Fitting a minibinder against the strands of a DUF1349 domain

An exposed protein strand poses a double chemical problem: its backbone needs hydrogen-bond partners in the right register, while its side chains need surfaces that complement them. On this bacterial DUF1349 domain-containing protein, the strands carry aromatic, aliphatic and charged groups close together, and a 93-residue minibinder has to accommodate them all.

Target sequence: MTDAPFFYKEVEGDFILRAKVSHDFVSTYDACVLLALENEKLWAKACFEYTDLGTHSVVTVMTNERSDDANGVDVDGDEVWLQLSRKDNLFAIHYSLDGKEFKMARLCHLPMQKKIKVGLEAQSPTGDGGSRRFSNVSLELRSLEDIRNGN

Starting binder: MGADTPFEITVPVPNEDDLDLANEIVERVNRVSDPDGDALIDVVENDDGTVSYYFRSLRVALLAFRALRRRGLKAKLFLVDEDGDKWPHEPRR

This is the structural model for those sequences.
């Protein structure tokens, strides 16, 4: 039985959600996730995932009726900073290996309503889950000033 | 809060029997699922007629949460961030 508990806030308008995420990579597809969710057919995920290739990777999924997955950077370690941000209908995902310099992983237009659910999701679709940790969680109600560097 | 954010389960316990039941359920889940006893980090009886259980482990917290709900206790689950702000659980899956 898959389980993906979601810890959220309702957010109206622009935001920047950032967290350091870590887990013990027990089962394939275990992930720490930042999620922006309107409904089952319209959402965006920034994931730190145990991939089917055995890697610890940043993975982005953008869904507007259909899902568009992109495997990003492989991380040499068990933690990464993730950021998910909104400016109007523009959604951006960034990551950082040191918590200081953020790099863009994804940029996508999603036609979401102004008030959506935004938060932290812990995935373990093939297992019983392991340690999934979120730290340095911040939610700012503003848009990015520099989309390239994630500030 | 430190590097990890705890998971909080808060349970209304309007009488001593409900408190005893909640404690019994959580103790049993911990014994079965966390034999080293590291997952549950604190228990607080609140002045408002609730009890709060704080877990390091999401897995153990979810097992306890579901067990409490199955027995008819109206448990709520949260992630508590480093500023002490609570992020309520969405039972999507």

All structures and effects here come from computer prediction, and none has been confirmed by experiment.

The binder's fifth strand pairs with the target's backbone at Phe6 and Tyr8, while binder Trp87 lies among several target side chains. Every mutation is in the binder, and each mutant is built from and compared with the reference, the best design so far, initially the starting binder.

Problem: Proline 88, in the fifth strand, makes a backbone hydrogen bond with target Tyr8. What follows from changing proline 88 to phenylalanine?

Solution: The modelled interaction gets much weaker. Phe88 keeps the bond and rests against Tyr8, but binder Leu58 loses target Pro5. Proline's rigidity may matter more than added aromatic contact.

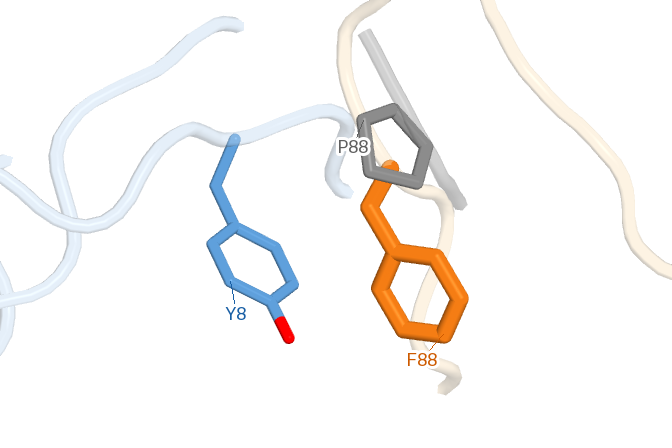
Proline 88 to phenylalanine beside target Tyr8, with the old side chain gray, the new one orange and target residues blue. Throughout, dashed lines are the polar contacts of just the one model drawn; some don't hold up in repeat predictions, and the text doesn't count them.

Problem: Binder Asp4, in a loop, forms a salt bridge with target Arg133, and Phe78 grazes target Phe7. What if aspartate 4 to leucine and phenylalanine 78 to alanine accompany proline 88 to phenylalanine?

Solution: The trio is predicted to weaken binding. Leu4 finds no lasting partner, and binder Glu90 loses its backbone bond to target Phe6, suggesting disturbed strand pairing.

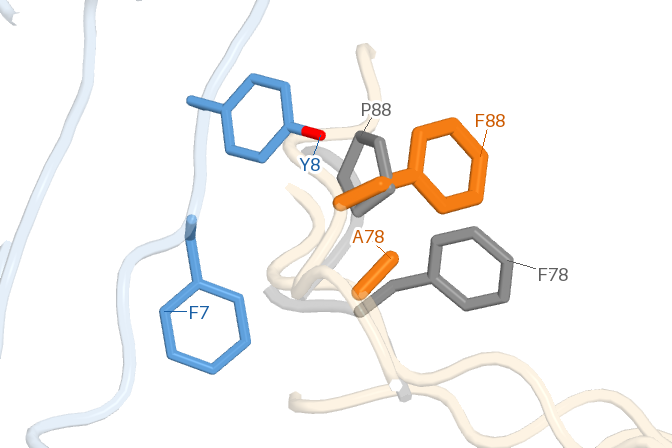
Proline 88 to phenylalanine and phenylalanine 78 to alanine, with target Phe7 and Tyr8.

Problem: Binder Leu62, in the second helix, touches target Pro5; loop residue Glu82 contacts target Ser135 and Asn136; Asp85 brushes target Lys9. How do leucine 62 to alanine, glutamate 82 to serine and aspartate 85 to glutamate fare?

Solution: Predicted binding weakens sharply. Glu85 gains a salt bridge with Lys9, but Ala62 and Ser82 make little or no contact, probably because they are too short.

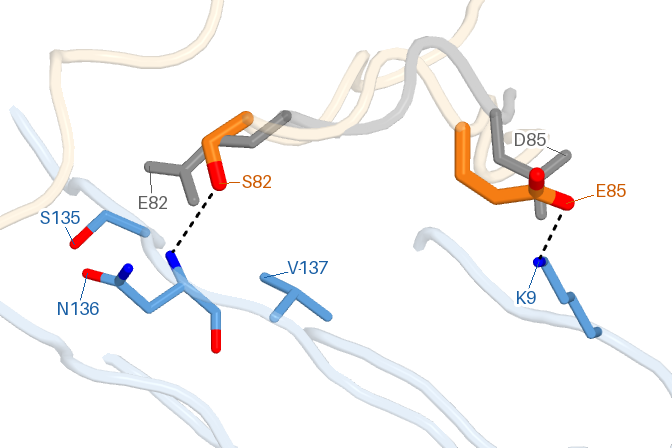
Glutamate 82 to serine and aspartate 85 to glutamate, with target Lys9, Ser135, Asn136 and Val137.

Problem: Binder Leu77, in the fourth strand, sits against target Phe7. What does leucine 77 to isoleucine do?

Solution: This change is predicted to weaken binding greatly. Ile77 only skims Phe7, and contacts gained elsewhere do not compensate. Branching next to the backbone probably puts its bulk in the wrong place.

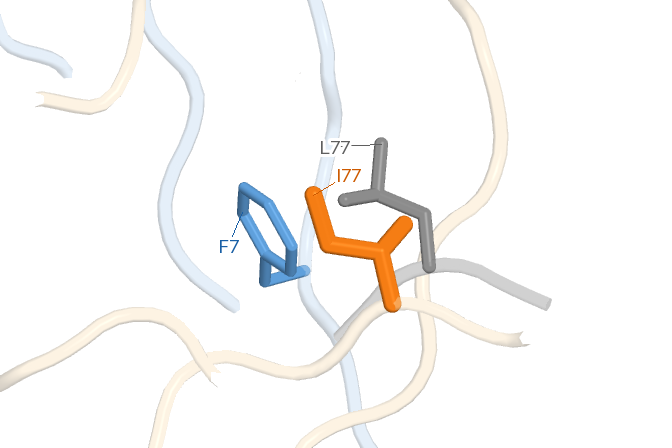
Leucine 77 to isoleucine beside target Phe7.

Problem: Binder Phe7, Leu77 and Trp87 all meet target Phe7, and Trp87 also reaches target Tyr8, Lys9, Leu17, Gly119, Val137 and Leu139. What comes of phenylalanine 7 to tryptophan, leucine 77 to alanine and tryptophan 87 to tyrosine?

Solution: The modelled interaction gets far weaker, and the binder can no longer be placed reliably. Reshaping so much of the hydrophobic center probably spoils the fit, though no single mutation can be blamed.

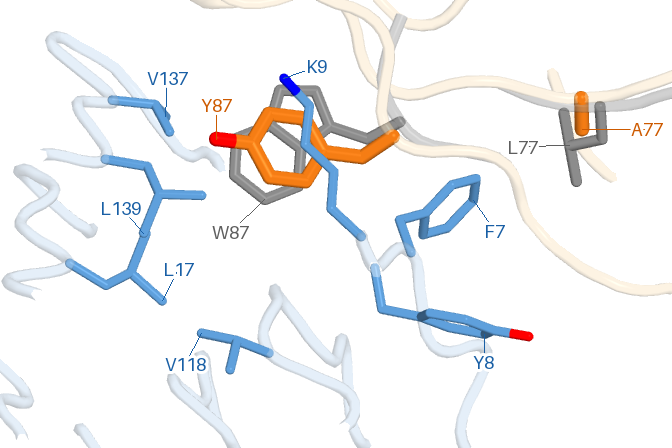
Tryptophan 87 to tyrosine and leucine 77 to alanine, with target Phe7, Tyr8, Lys9, Leu17, Val118, Val137 and Leu139.

Problem: Binder Arg66, Asp81 and Asp85 lightly touch target Asp3, Val137 and Lys9, respectively. What about arginine 66 to histidine, aspartate 81 to serine and aspartate 85 to asparagine?

Solution: Together they are predicted to weaken binding. Ser81 settles against Val137, but His66 loses contact. Binder Leu58 also lets go of target Pro5, and Glu90 of its backbone bond to target Phe6, hinting at a shifted fit.

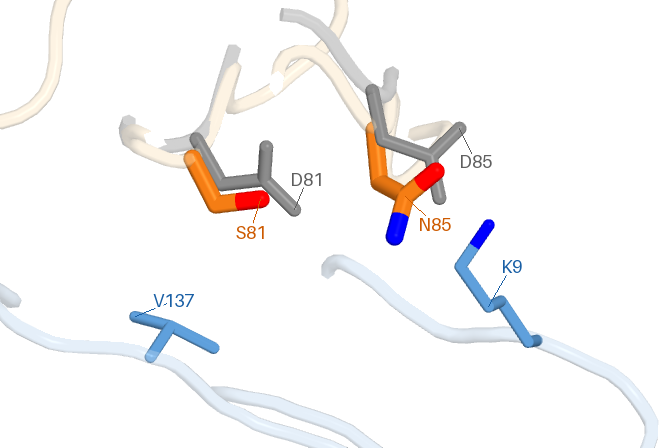
Aspartate 81 to serine and aspartate 85 to asparagine, with target Lys9 and Val137.

Problem: Binder Asp81 borders target Val137, Pro88 bonds to target Tyr8, and terminal Arg93 has no regular partner. What is the effect of aspartate 81 to tryptophan, proline 88 to tyrosine and arginine 93 to tyrosine?

Solution: The modelled interaction becomes much weaker. Trp81 and Tyr88 lean on Val137 and Tyr8, while contacts with target Pro5, Leu120 and Phe134 are lost from other binder residues. The pattern is consistent with an aromatic ring suiting position 88 poorly.

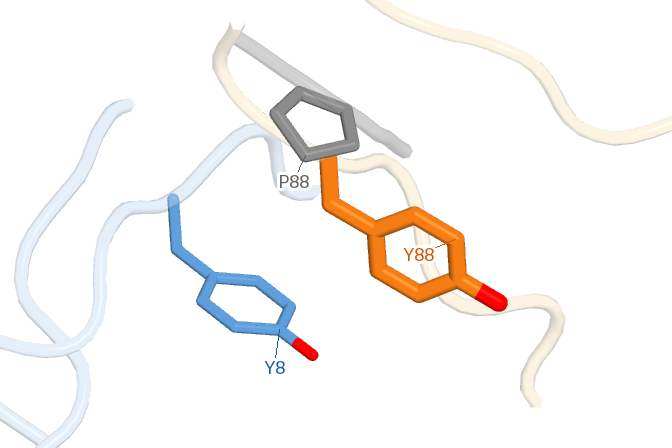
Proline 88 to tyrosine beside target Tyr8.

Problem: Binder Leu77 meets target Phe7, Glu82 meets target Ser135 and Asn136, and Arg93 is unengaged. How do leucine 77 to tyrosine, glutamate 82 to glutamine and arginine 93 to tyrosine compare?

Solution: Predicted binding weakens. Tyr77 retains Phe7, and Gln82 bonds to the target backbone at Asn136 and Val137. However, binder Leu58 loses Phe7 and binder Arg92 approaches the like-charged target Lys45, either of which could hurt.

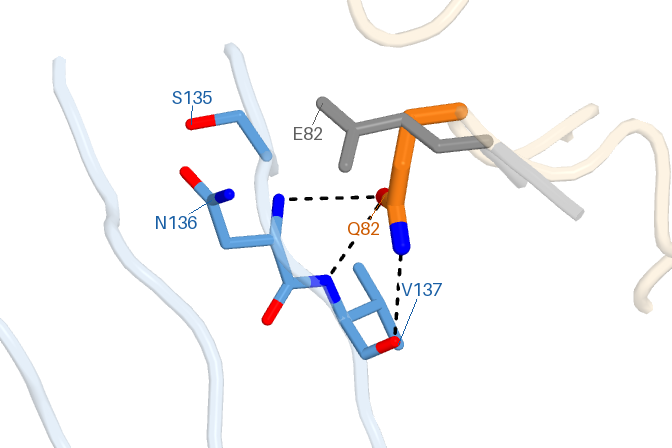
Glutamate 82 to glutamine, with target Ser135, Asn136 and Val137.

Problem: Binder Leu79, in the fourth strand, touches target Phe7, Leu120 and Phe134; Glu82 lies by target Ser135 and Asn136, and Asp85 by target Lys9. What results from leucine 79 to methionine, glutamate 82 to leucine and aspartate 85 to glutamate?

Solution: Predicted binding is essentially unchanged, and the reference stays. Met79 drops Phe134 and Leu82 disengages, while Glu85 pairs with Lys9 and binder Arg92 gains a backbone bond to target Ala4. Gains and losses may cancel.

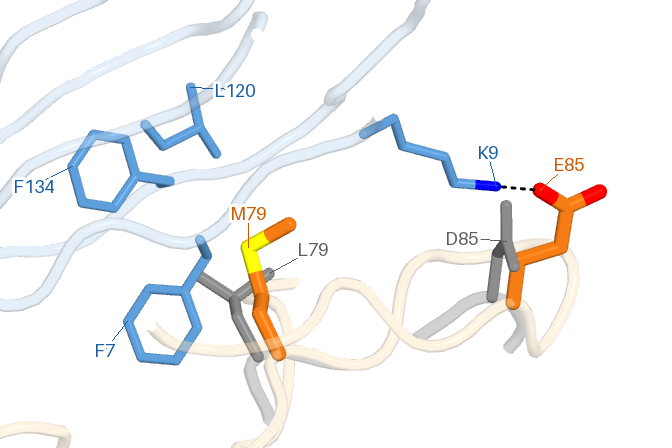
Leucine 79 to methionine and aspartate 85 to glutamate, with target Phe7, Lys9, Leu120 and Phe134.

Problem: Binder Glu90, in the fifth strand, lies across target Phe6 and Tyr8 and forms a salt bridge with target Lys117. What happens with glutamate 90 to methionine?

Solution: The modelled interaction gets stronger, and this mutant becomes the reference. Met90 keeps the backbone bond to Phe6 and rests on both rings and Lys117. In this setting, nonpolar contact apparently outweighs the lost charge pair.

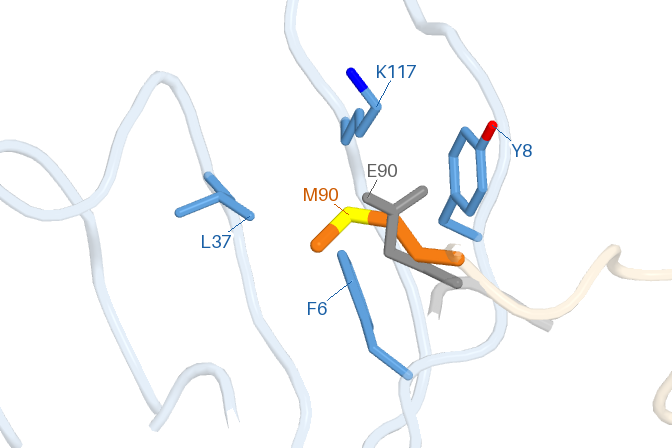
Glutamate 90 to methionine, with target Phe6, Tyr8, Leu37 and Lys117.

Problem: Binder Met90 covers target Phe6, Tyr8 and Lys117, whereas Arg66 and Lys76 have no lasting contacts. What do arginine 66 to aspartate, lysine 76 to arginine and methionine 90 to glutamate do?

Solution: They are predicted to weaken binding. Glu90 engages only Tyr8, recovering neither its salt bridge nor its Phe6 backbone bond, and binder Lys86 loses a hydrogen bond to target Lys9. The strand seems to loosen.

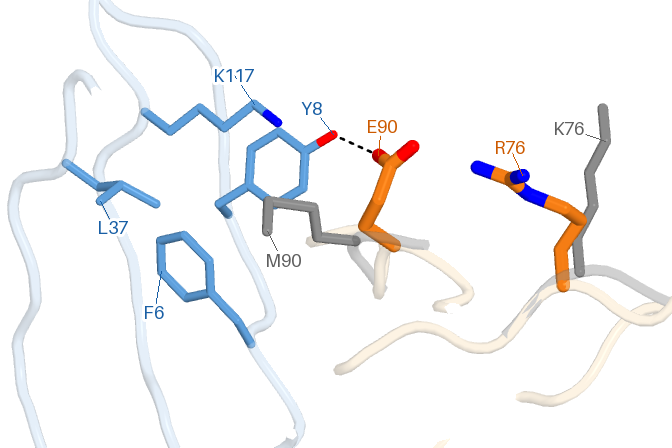
Methionine 90 to glutamate and lysine 76 to arginine, with target Phe6, Tyr8, Leu37 and Lys117.

Problem: Binder Ser57, in a loop, makes no consistent contact with the target. How does serine 57 to aspartate fare?

Solution: The modelled interaction gets weaker. Asp57 bonds to target Ser131 and Arg132 and forms a salt bridge with Arg133, but binder Glu82 and Lys86 lose contacts. The new attraction may pull the binder out of position.

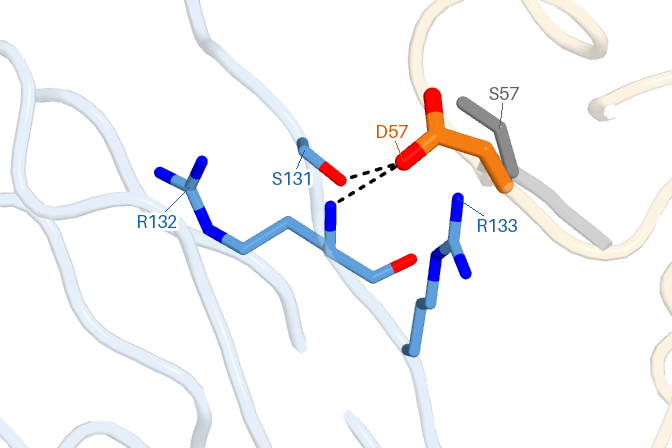
Serine 57 to aspartate near target Ser131, Arg132 and Arg133, with the old binder laid onto the new pose.

Problem: Binder Ala3 grazes target Arg133, Glu82 contacts target Ser135 and Asn136, and Arg92 touches target Asp3. What follows from alanine 3 to valine, glutamate 82 to arginine and arginine 92 to threonine?

Solution: Binding is predicted to weaken. Val3 and Arg82 make only glancing contacts and Thr92 none that last. Binder Arg93 reaches target Phe6 and Glu121, but also nears the positive Lys45, and evidently cannot make up the losses.

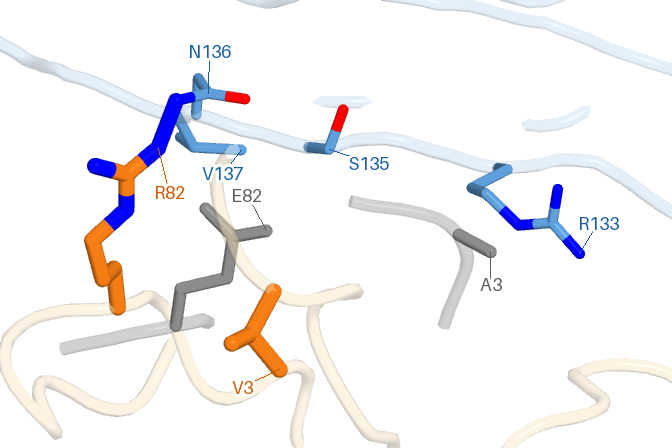
Glutamate 82 to arginine and alanine 3 to valine, with target Arg133, Ser135, Asn136 and Val137.

Problem: Binder Thr5 hydrogen-bonds to the backbone of target Phe134, while Asp4 and Pro91 lack stable partners in this reference. What about aspartate 4 to serine, threonine 5 to valine and proline 91 to alanine?

Solution: The combination is predicted to strengthen binding and becomes the reference. Ser4 touches target Arg133, Val5 rests on Phe134 and pairs with its backbone, and Ala91 meets target Asp3. Binder Arg92 adds a backbone bond to target Ala4. More extensive backbone pairing may explain the gain, but the credit cannot be divided.

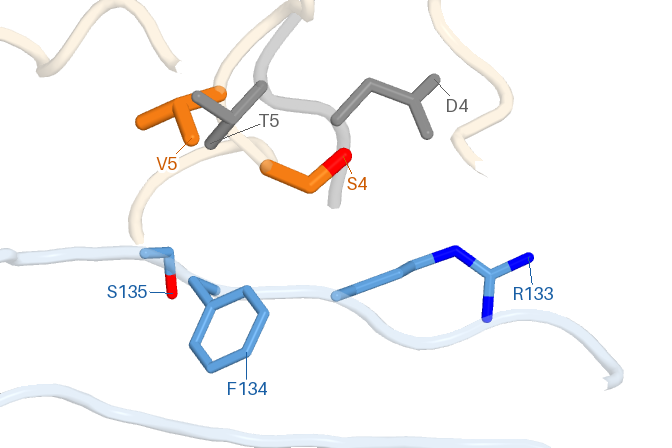
Aspartate 4 to serine and threonine 5 to valine, with target Arg133, Phe134 and Ser135.

Problem: Binder Arg69, in the second helix, has no regular target partner; Leu77 meets target Phe7, and Met90 meets target Phe6, Tyr8 and Lys117. What comes of arginine 69 to leucine, leucine 77 to phenylalanine and methionine 90 to glutamate?

Solution: The modelled interaction gets stronger, giving a new reference. Phe77 sits against Phe7, Glu90 keeps the Phe6 backbone bond and regains the Lys117 salt bridge, and Leu69 stays unengaged. Ring-to-ring packing is a plausible contributor, though it is not tested alone.

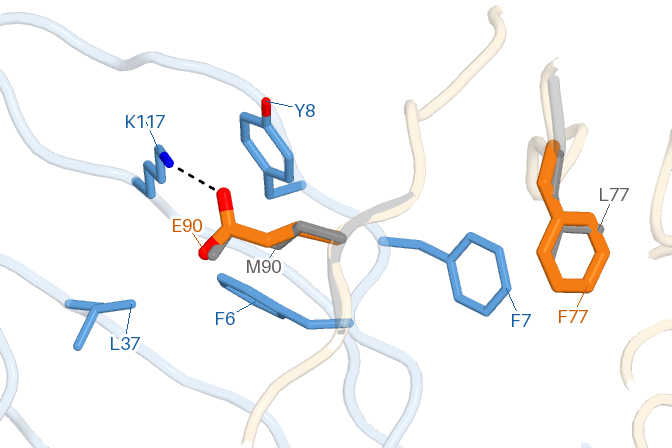
Methionine 90 to glutamate and leucine 77 to phenylalanine, with target Phe6, Phe7, Tyr8, Leu37 and Lys117.

Problem: Binder Ser52 makes no lasting target contact, Asp81 touches target Val137, and His89, in the fifth strand, touches target Pro5 and Phe7. What is the effect of serine 52 to threonine, aspartate 81 to asparagine and histidine 89 to leucine?

Solution: Predicted binding weakens substantially. Leu89 keeps both neighbors and Asn81 adds a bond to the Val137 backbone, yet binder Ser4 and Val5 release target Arg133 and Phe134. That loss may matter, although the local contacts do not explain it.

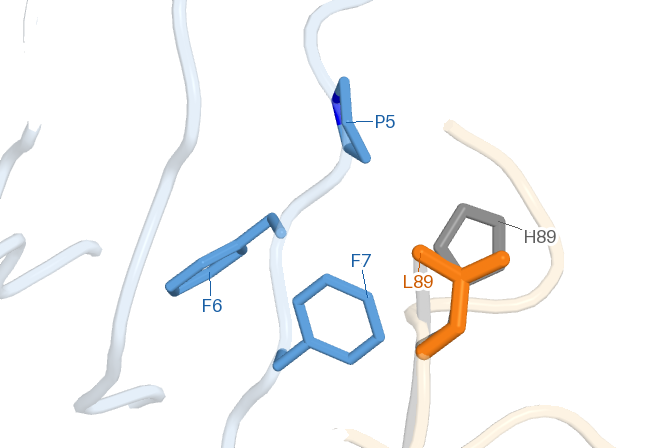
Histidine 89 to leucine, with target Pro5, Phe6 and Phe7.

Problem: Binder Phe77 lies against target Phe7. What does phenylalanine 77 to valine do?

Solution: The modelled interaction gets far weaker. Val77 still touches Phe7, but binder Ser4 and Val5 again detach. As with isoleucine, a side chain branched near the backbone probably fills this space poorly.

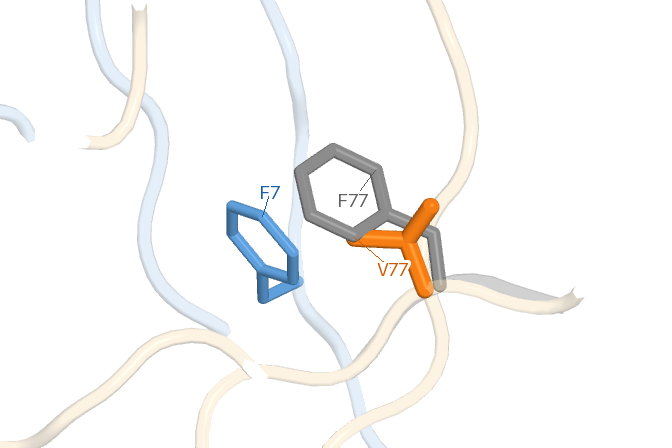
Phenylalanine 77 to valine beside target Phe7.

Problem: Binder Arg66, in the second helix, now hydrogen-bonds to the backbone of target Asp3. What happens with arginine 66 to lysine?

Solution: Predicted binding hardly changes, and the reference stands. Lys66 makes no stable contact, so the lost bond seems to contribute little.

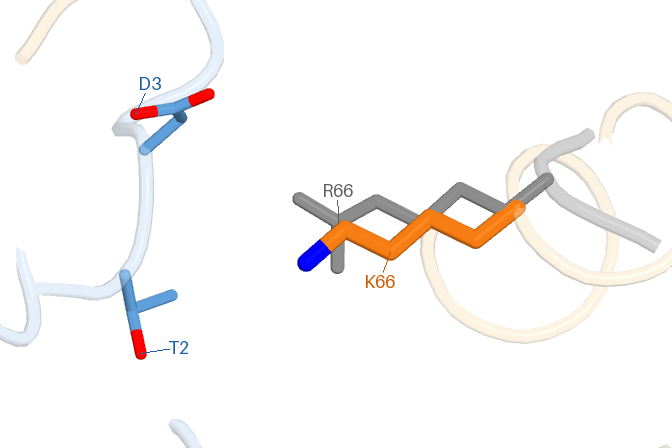
Arginine 66 to lysine, with target Thr2 and Asp3.

The best design is this reference, which carries aspartate 4 to serine, threonine 5 to valine, arginine 69 to leucine, leucine 77 to phenylalanine and proline 91 to alanine. Its interface is confidently modelled, and its predicted binding is much stronger than the starting binder's.

Final binder: MGASVPFEITVPVPNEDDLDLANEIVERVNRVSDPDGDALIDVVENDDGTVSYYFRSLRVALLAFRALLRRGLKAKFFLVDEDGDKWPHEARR

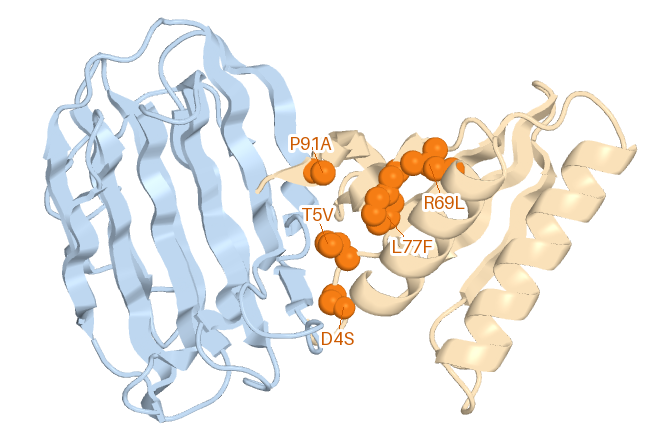
The final complex, with the target pale blue, the binder pale orange and side chains that differ from the start as orange spheres.

The predictions favor a binder that pairs backbones with the target, using positions 88, 90 and 92 against target Tyr8, Phe6 and Ala4, and position 5 against target Phe134. They also favor a largely hydrophobic enclosure for target Pro5 and Phe7, built from binder Phe7, Leu58, Leu62, Phe77, Leu79 and His89, with Trp87 spanning the adjoining patch.

Position 77 does best in designs with phenylalanine or leucine, and position 88 with proline. Position 90 accepts methionine, or glutamate when it can reach target Lys117, while binder Arg92 supplies a long cation for target Glu121. The predictions argue against isoleucine or valine at 77, aromatic rings at 88, aspartate at 57, and new contacts that come at the expense of the central packing or backbone pairing.